Engineer: A proline sits beside an aspartate in a loop of this target, the lipid/polyisoprenoid-binding YceI-like domain-containing protein from a Rhodospirillaceae bacterium.

The target sequence: MLAGTVLTRTVQRFLAADYPIDPAHSSVNFRIDHNGFSSIWGRVNEGSGTISFDPADPESASINLVIQADSVDTNHADRNNHLRSPDFFNTAEFPEITFVSTAVEVTGDNTANVAGDLTMMGVTKEVVFATTFNQVGGFSWAPDTEVVGFSASGTVDRTEFGMMFGVGGLGSEVQVNFEVEAN

The starting minibinder, our first reference: MEKSVLEIVREIFNVAGKQGEDFPEVLKKKIEEFIDDEEEREKAAEMLIEAYGKNGTAEARRESLVELLMFAKDLSEEEAEKELMMALYYLI

This is the structural model for those sequences.
């Protein structure tokens, strides 16, 4: 129902297709507890990927993301450098974080659970992101354009990937958000 | 000797986050800024290079930083561990 309702308005031009992610209008965001006082927010600024979507079969959708780990940005240069070191992402050895979807389970009219393989620091773990399909469409002033938009969120336990630095003070659970436009 | 524990740890993390093929040489040069005694410099450099290299572990990296601070600031192991914890709180 999720894709069918929104895509009925535009689906006649739009059968199963691959949409490249638009990096200018997409973001990868995270939040982690800092010693119980506050959360530290950050982003991973550079990424690419493709979303495959069939409005007639929304559970056949697939998502492939590649995120450049060295583009981590917490608005603090020294922290960003430490995050690139072997204590965290170890970007010299593991430059990419990847997510490859394995299953999509519709949960509501415009919502689904997207399960997939998250690879970070050379370790692959299955994760699930609660995903909202926001819109597909174009603009009256640019009728040949078609943009698809999603928001997704979930939590990741960084210790499952071997990222142990600061455990006990810095949180183990990382809240993750993706905002995606693809066209 | 003028550099604080915080500055020393920050500079090591800066070097470690920018690893390239010349990482051992860059790290050795950085350590010369902190430690005057040649034997202590060589030991600290060897430990840090190994701990921040391909086969290093989180525990080895922590131990290498404690040893670095012991040499650079003339601290006991217990004092260096406490100073490291404070620096980590600030830097993370």
């Amino acid at each position: 129902m999720l894709a069918g309702t929104v895509l009925t308005r535009t689906v006649q031009r739009f059968l199963a297709a691959d949409y490249p992610i638009d990096p200018a209008h997409s973001s990868v965001n995270f939040r982690i507890d800092h010693n119980g006082f506050s959360s530290i927010w950050g982003r991973v600024n550079e990424g690419s990927g493709t979303i495959s979507f069939d409005p007639a079969d929304p559970e056949s959708a697939s998502i492939n993301l590649v995120i450049q780990a060295d583009s981590v940005d917490t608005n603090h240069a020294d922290r960003n450098n430490h995050l690139r070191s072997p204590d965290f992402f170890n970007t010299a050895e593991f430059p990419e974080i990847t997510f490859v979807s394995t299953a999509v389970e519709v949960t509501g009219d415009n919502t689904a659970n997207v399960a997939g393989d998250l690879t970070m620091m050379g370790v692959t773990k299955e994760v699930v992101f609660a995903t909202t399909f926001n819109q597909v469409g174009g603009f009256s002033w640019a009728p040949d354009t078609e943009v698809v938009g999603f928001s997704a969120s979930g939590t990741v336990d960084r210790t499952e990937f071997g990222m142990m630095f600061g455990v006990g003070g810095l949180g183990s659970e990382v809240q993750v958000n993706f905002e995606v436009e693809a066209n | 000797m003028e550099k604080s524990v915080l500055e020393i740890v920050r500079e090591i993390f800066n070097v470690a986050g920018k690893q390239g093929e010349d990482f051992p040489e860059v790290l050795k040069k950085k350590i010369e800024e902190f430690i005057d005694d040649e034997e202590e410099r060589e030991k600290a450099a060897e430990m840090l290079i190994e701990a921040y290299g391909k086969n290093g572990t989180a525990e080895a990296r922590r131990e290498s930083l404690v040893e670095l601070l012991m040499f650079a600031k003339d601290l006991s192991e217990e004092e260096a561990e406490k100073e490291l914890m404070m620096a980590l709180y600030y830097l993370i």

Analyst: That pair is target P86 and D87, which follow a helix bearing D78, N81 and H82. Every structure and outcome here is computed, so binding is predicted rather than measured.

Engineer: Does the binder variant G17Y with Y89Q retain, exceed or fall short of the reference's binding?

Analyst: It is predicted to fall far short, with no reliable pose. Binder G17, in helix 1, lies near target N81, R84 and S85, where tyrosine may not fit. Glutamine also removes the Y89 ring from target H34, N35 and F37.

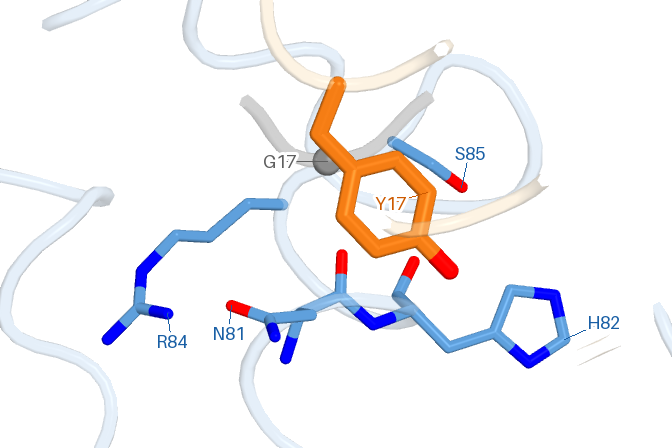
G17Y near target N81, R84 and S85, with old side chains gray, new ones orange and target residues blue. In every panel, a dashed line is a polar contact in that particular model; only those that persist from model to model count as bonds in the text.

Engineer: Verdict on R61E with L88I?

Analyst: Severely detrimental in the prediction, leaving placement uncertain. Binder R61, in helix 4, salt-bridges target D87 and hydrogen-bonds to the P86 backbone, while binder L88 rests against target F165. Charge reversal or altered branching could be responsible.

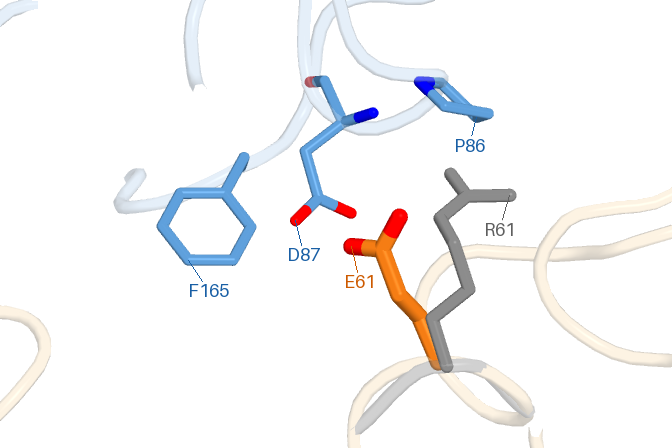
R61E overlaid on the earlier pose, with target P86, D87 and F165.

Engineer: Is F13L with N14Y better, worse or the same?

Analyst: Worse, as modelled. Leucine still meets target H82, but tyrosine replaces the N14 hydrogen bond to target N81 with simple packing. Binder L91 gains target D78, while binder I92 loses target F165.

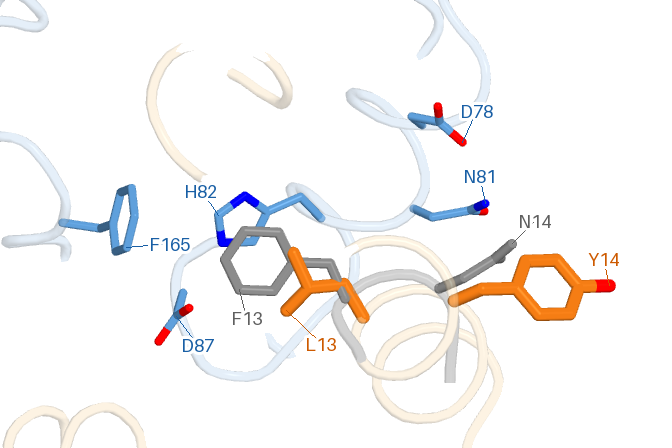
F13L and N14Y with target N81 and H82.

Engineer: What is the expected outcome of F13Q with G17S?

Analyst: Likely much impaired. Glutamine adds a hydrogen bond to target H82, and serine touches target N81. Burying polar groups may cost more than these contacts repay.

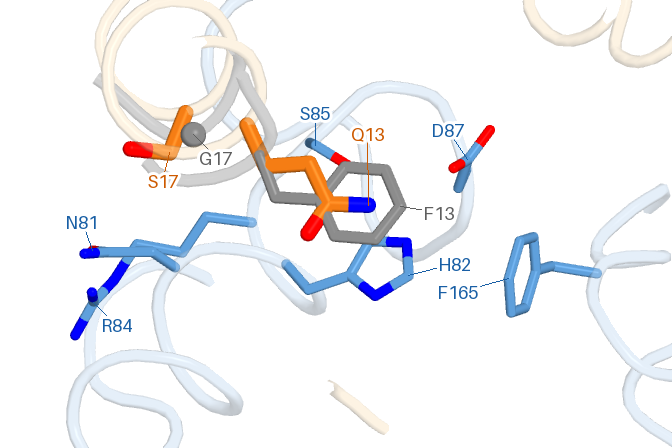
F13Q and G17S with target N81 and H82.

Engineer: Does K18T with Q19W leave binding intact?

Analyst: No, it impairs predicted binding. In this binder loop, threonine gives up lysine's faint contact with target N81, and tryptophan settles against target A92. Those small changes don't explain the decline.

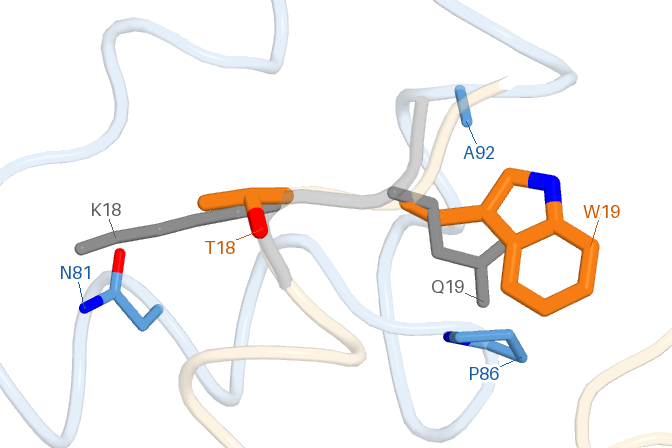
K18T and Q19W with target N81, P86 and A92.

Engineer: The effect of G17R with Y89L?

Analyst: Negative, and strongly so in the model, which finds no dependable pose. Arginine brings bulk and positive charge near target R84, while leucine removes the aromatic ring beside target H34 and F37. Either could matter.

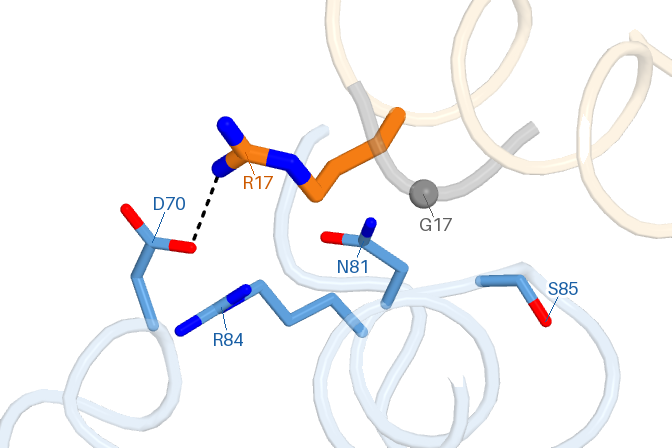
G17R with target N81, R84 and S85.

Engineer: How does R10H with I92V measure up to the reference?

Analyst: Its predicted binding falls well short. Histidine hydrogen-bonds to target D78 but loses arginine's salt bridge. At the binder's tip, the shorter valine keeps target F165 and L170 but loses H82 and F88.

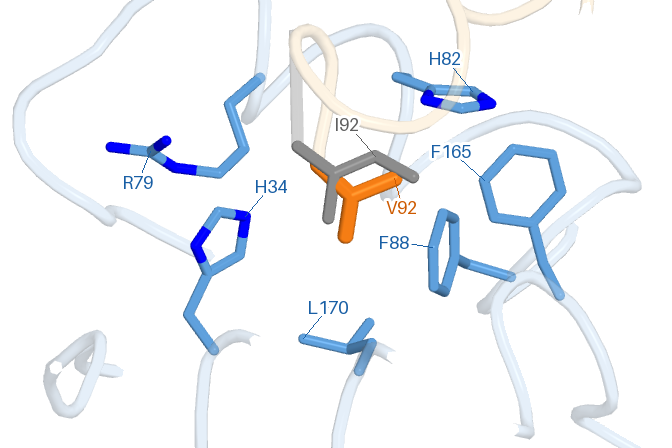
I92V with target H82, F88, F165 and L170.

Engineer: Your verdict on Q19K with R61Q?

Analyst: Predicted to be highly detrimental, without a trustworthy pose. Binder Q19 only grazes the target, so losing the R61 salt bridge to target D87 seems likelier to matter, though the two aren't separated.

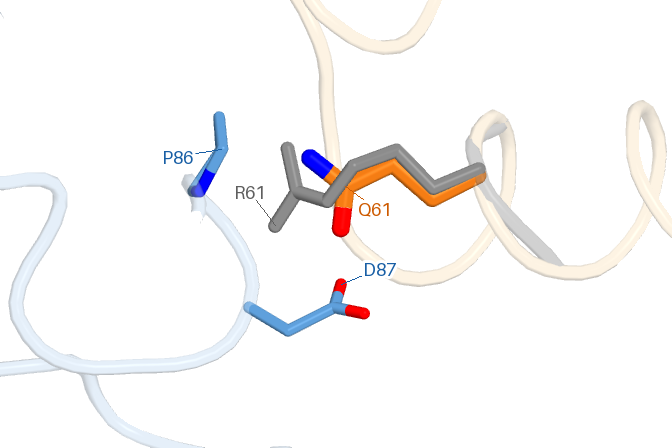
R61Q overlaid on the earlier pose, with target P86 and D87.

Engineer: Better, worse or the same for F13L with G17T?

Analyst: Much worse, computationally. Leucine keeps target H82, and threonine hydrogen-bonds to the target N81 backbone while touching R84 and S85. Added contacts don't explain a loss, though a branched side chain might strain the fit that glycine allows.

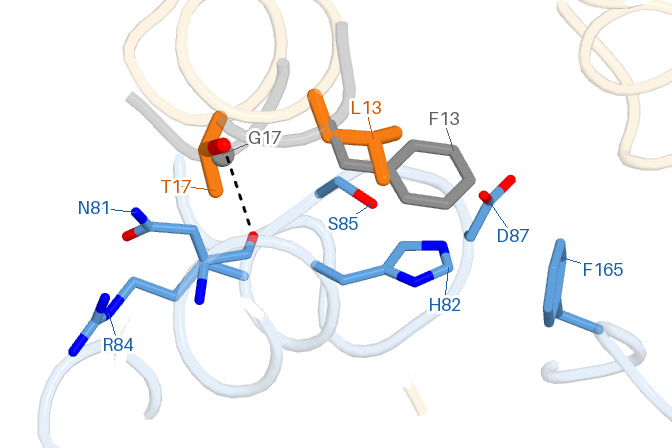
F13L and G17T with target N81, H82, R84 and S85.

Engineer: What should we expect from F13L with R61E?

Analyst: Likely improved, so this becomes the reference. Leucine stays on target H82, but the pose shifts. Glutamate hydrogen-bonds to target S85 and the D87 backbone, despite the like charge nearby. Binder R62 takes over the D87 salt bridge, plausibly compensating, and binder G56 hydrogen-bonds to target N90. Binder M85 gains target F165 as I92 leaves it, and binder Y89 leaves target H34. Both substitutions appeared in losing pairs, so context evidently matters.

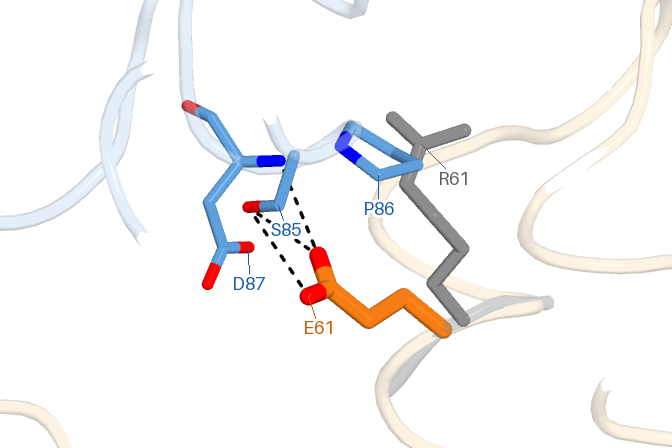
R61E with target S85, P86 and D87, the old binder overlaid on the new pose.

Engineer: Is binding preserved by T57R with I92V?

Analyst: Yes, essentially untouched in the prediction, and the reference stays. Binder position 57 only brushes target P86 either way. Valine keeps target F88 and trades R79, including a backbone hydrogen bond, and L83 for F165 and L170, perhaps an even exchange.

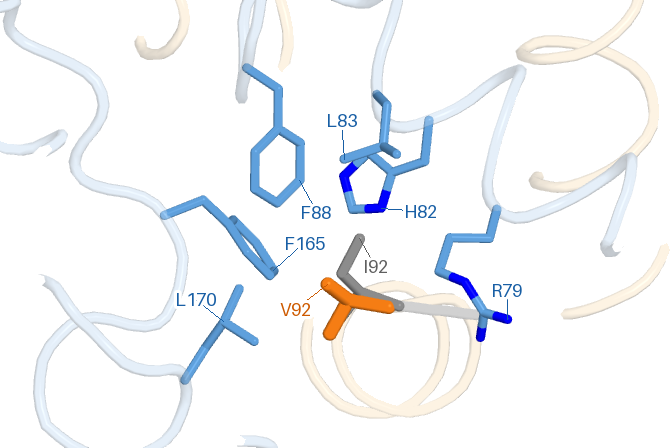
I92V with target R79, L83, F88, F165 and L170.

Engineer: A verdict on L13Y with L91H?

Analyst: Negative, sharply so as computed, with no settled pose. These binder leucines rest on target H82 and D78 respectively, and larger, more polar rings may fit poorly against that helix.

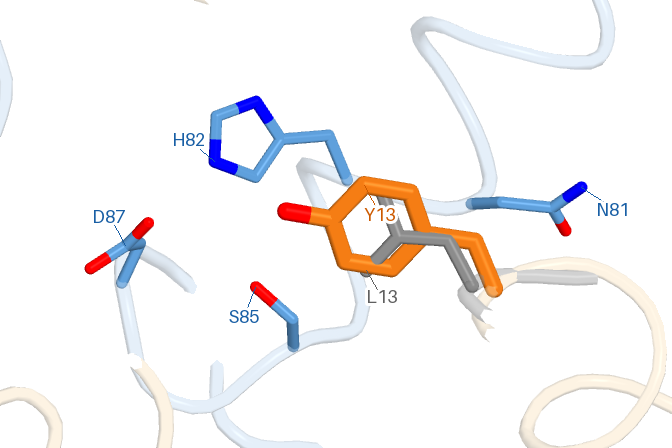
L13Y overlaid on the earlier pose, with target N81 and H82.

Engineer: Does A58N with R62E match, exceed or trail the reference?

Analyst: It trails far behind in predicted binding, and its placement is unclear. Binder A58 just skims target P86 and D87. Glutamate replaces the R62 salt bridge to D87 and adds a second acid beside binder E61, suggesting repulsion.

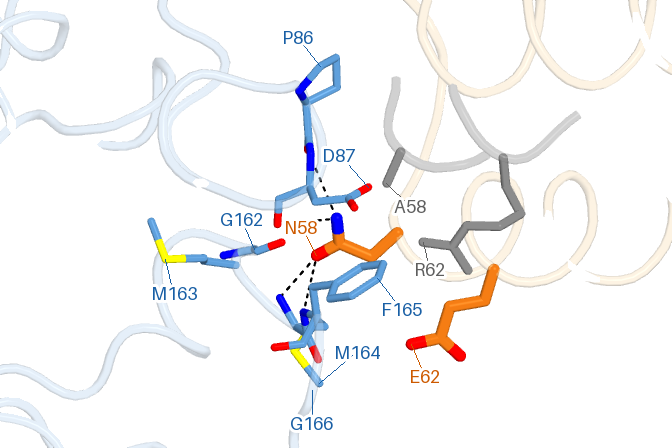
A58N and R62E with target P86 and D87.

Engineer: And the verdict on E61F with Y89E?

Analyst: Beneficial in the model, and both carry into the new reference. Phenylalanine gives up hydrogen bonds but lies against target S85, P86 and D87, removing a like-charge pairing. Aromatic rings often stack well on proline. Binder E89 keeps target F165 but loses G166. Binder K18 now reaches target D70 and the like-charged R84, while the hydrogen bond from binder G56 disappears. Neither substitution earns sole credit.

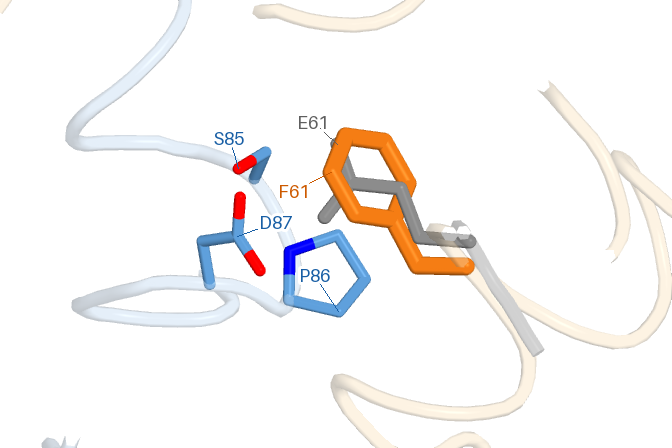
E61F with target S85, P86 and D87.

Engineer: Is I8V with F61Q better, worse or no different?

Analyst: Far worse by prediction, with no convincing pose. Glutamine removes the ring from the target's P86 loop. Binder I8 has no lasting target contact, but shortening it could loosen the binder's own packing.

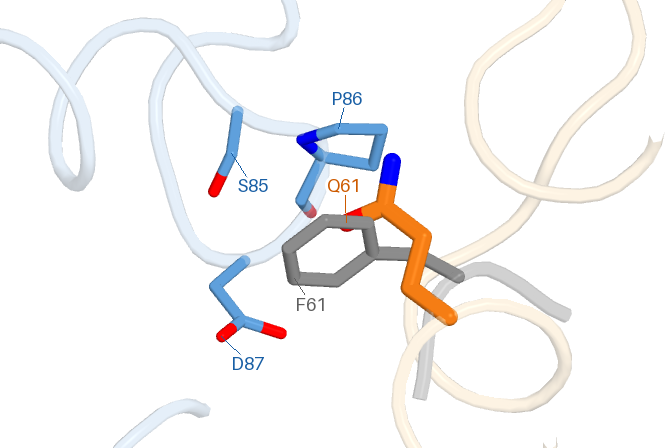
F61Q with target S85, P86 and D87.

Engineer: What outcome is expected for K54D with G56L?

Analyst: Likely heavily impaired. Both binder loop positions remain only marginally in touch with target E93, and 56 with N90, so contacts don't explain it. Aspartate might repel E93, or the turn might need glycine.

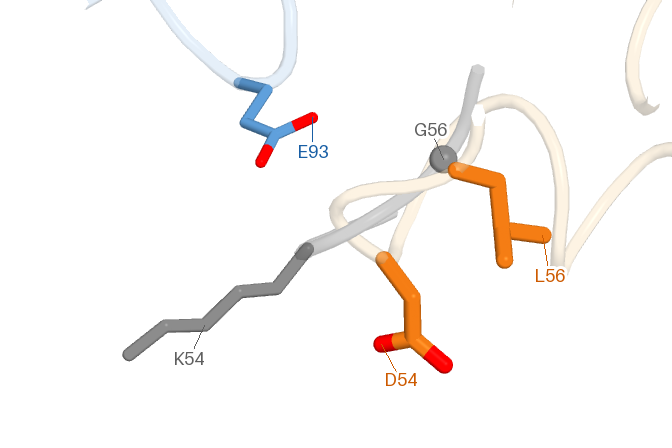
K54D and G56L with target E93.

Engineer: Does binding survive G17P with L91F intact?

Analyst: No, it is predicted to weaken. Phenylalanine keeps target D78, proline meets target A92, and the binder K54 backbone hydrogen-bonds to target E93. However, binder K18 loses target D70 and R84, perhaps because proline distorts the end of helix 1.

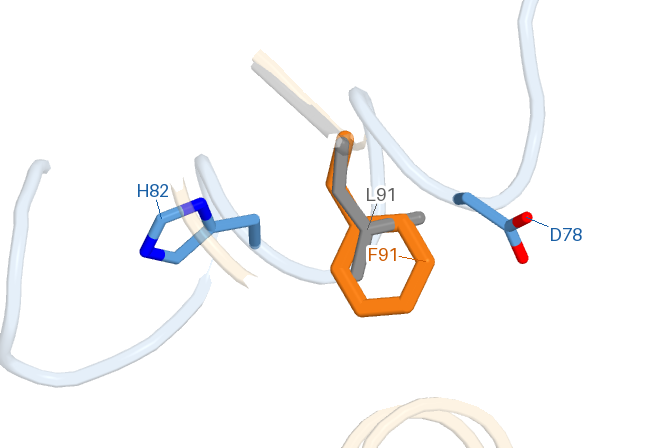
L91F with target D78 and H82.

Engineer: Which design comes out best overall?

Analyst: The one carrying F13L, R61F and Y89E, with a confidently modelled interface and far better predicted binding than the start.

Its sequence: MEKSVLEIVREILNVAGKQGEDFPEVLKKKIEEFIDDEEEREKAAEMLIEAYGKNGTAEAFRESLVELLMFAKDLSEEEAEKELMMALEYLI

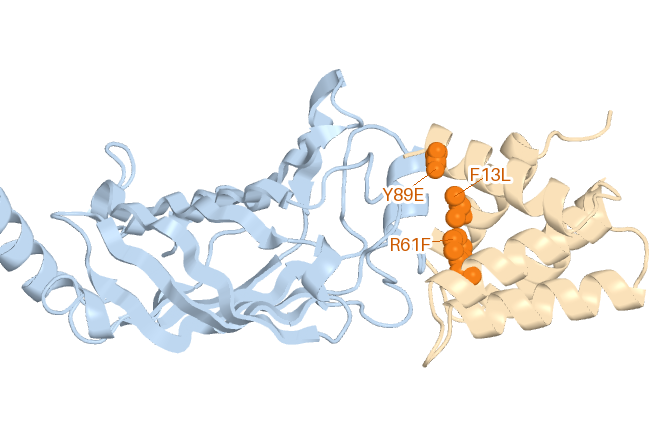
The final complex, with the target pale blue, the binder pale orange and side chains that differ from the start as orange spheres.

Engineer: So what does this target want from a binder?

Analyst: The predictions favor an aromatic at binder 61, alongside Y52, over target S85 and P86, with binder R62 countering target D87. Along the target helix, they favor arginine at binder 10 for D78, asparagine at 14 to hydrogen-bond N81, and leucines at 13 and 91 against H82 and D78. Binder M85, L88 and E89 cover target F165, while a branched hydrophobic residue at 92 meets target F88.

They disfavor replacing binder G17 or G56, polar residues at 13, glutamine at 61, and leaving target D87 without a positive partner. Substitutions all come in pairs, so these individual preferences remain inferences.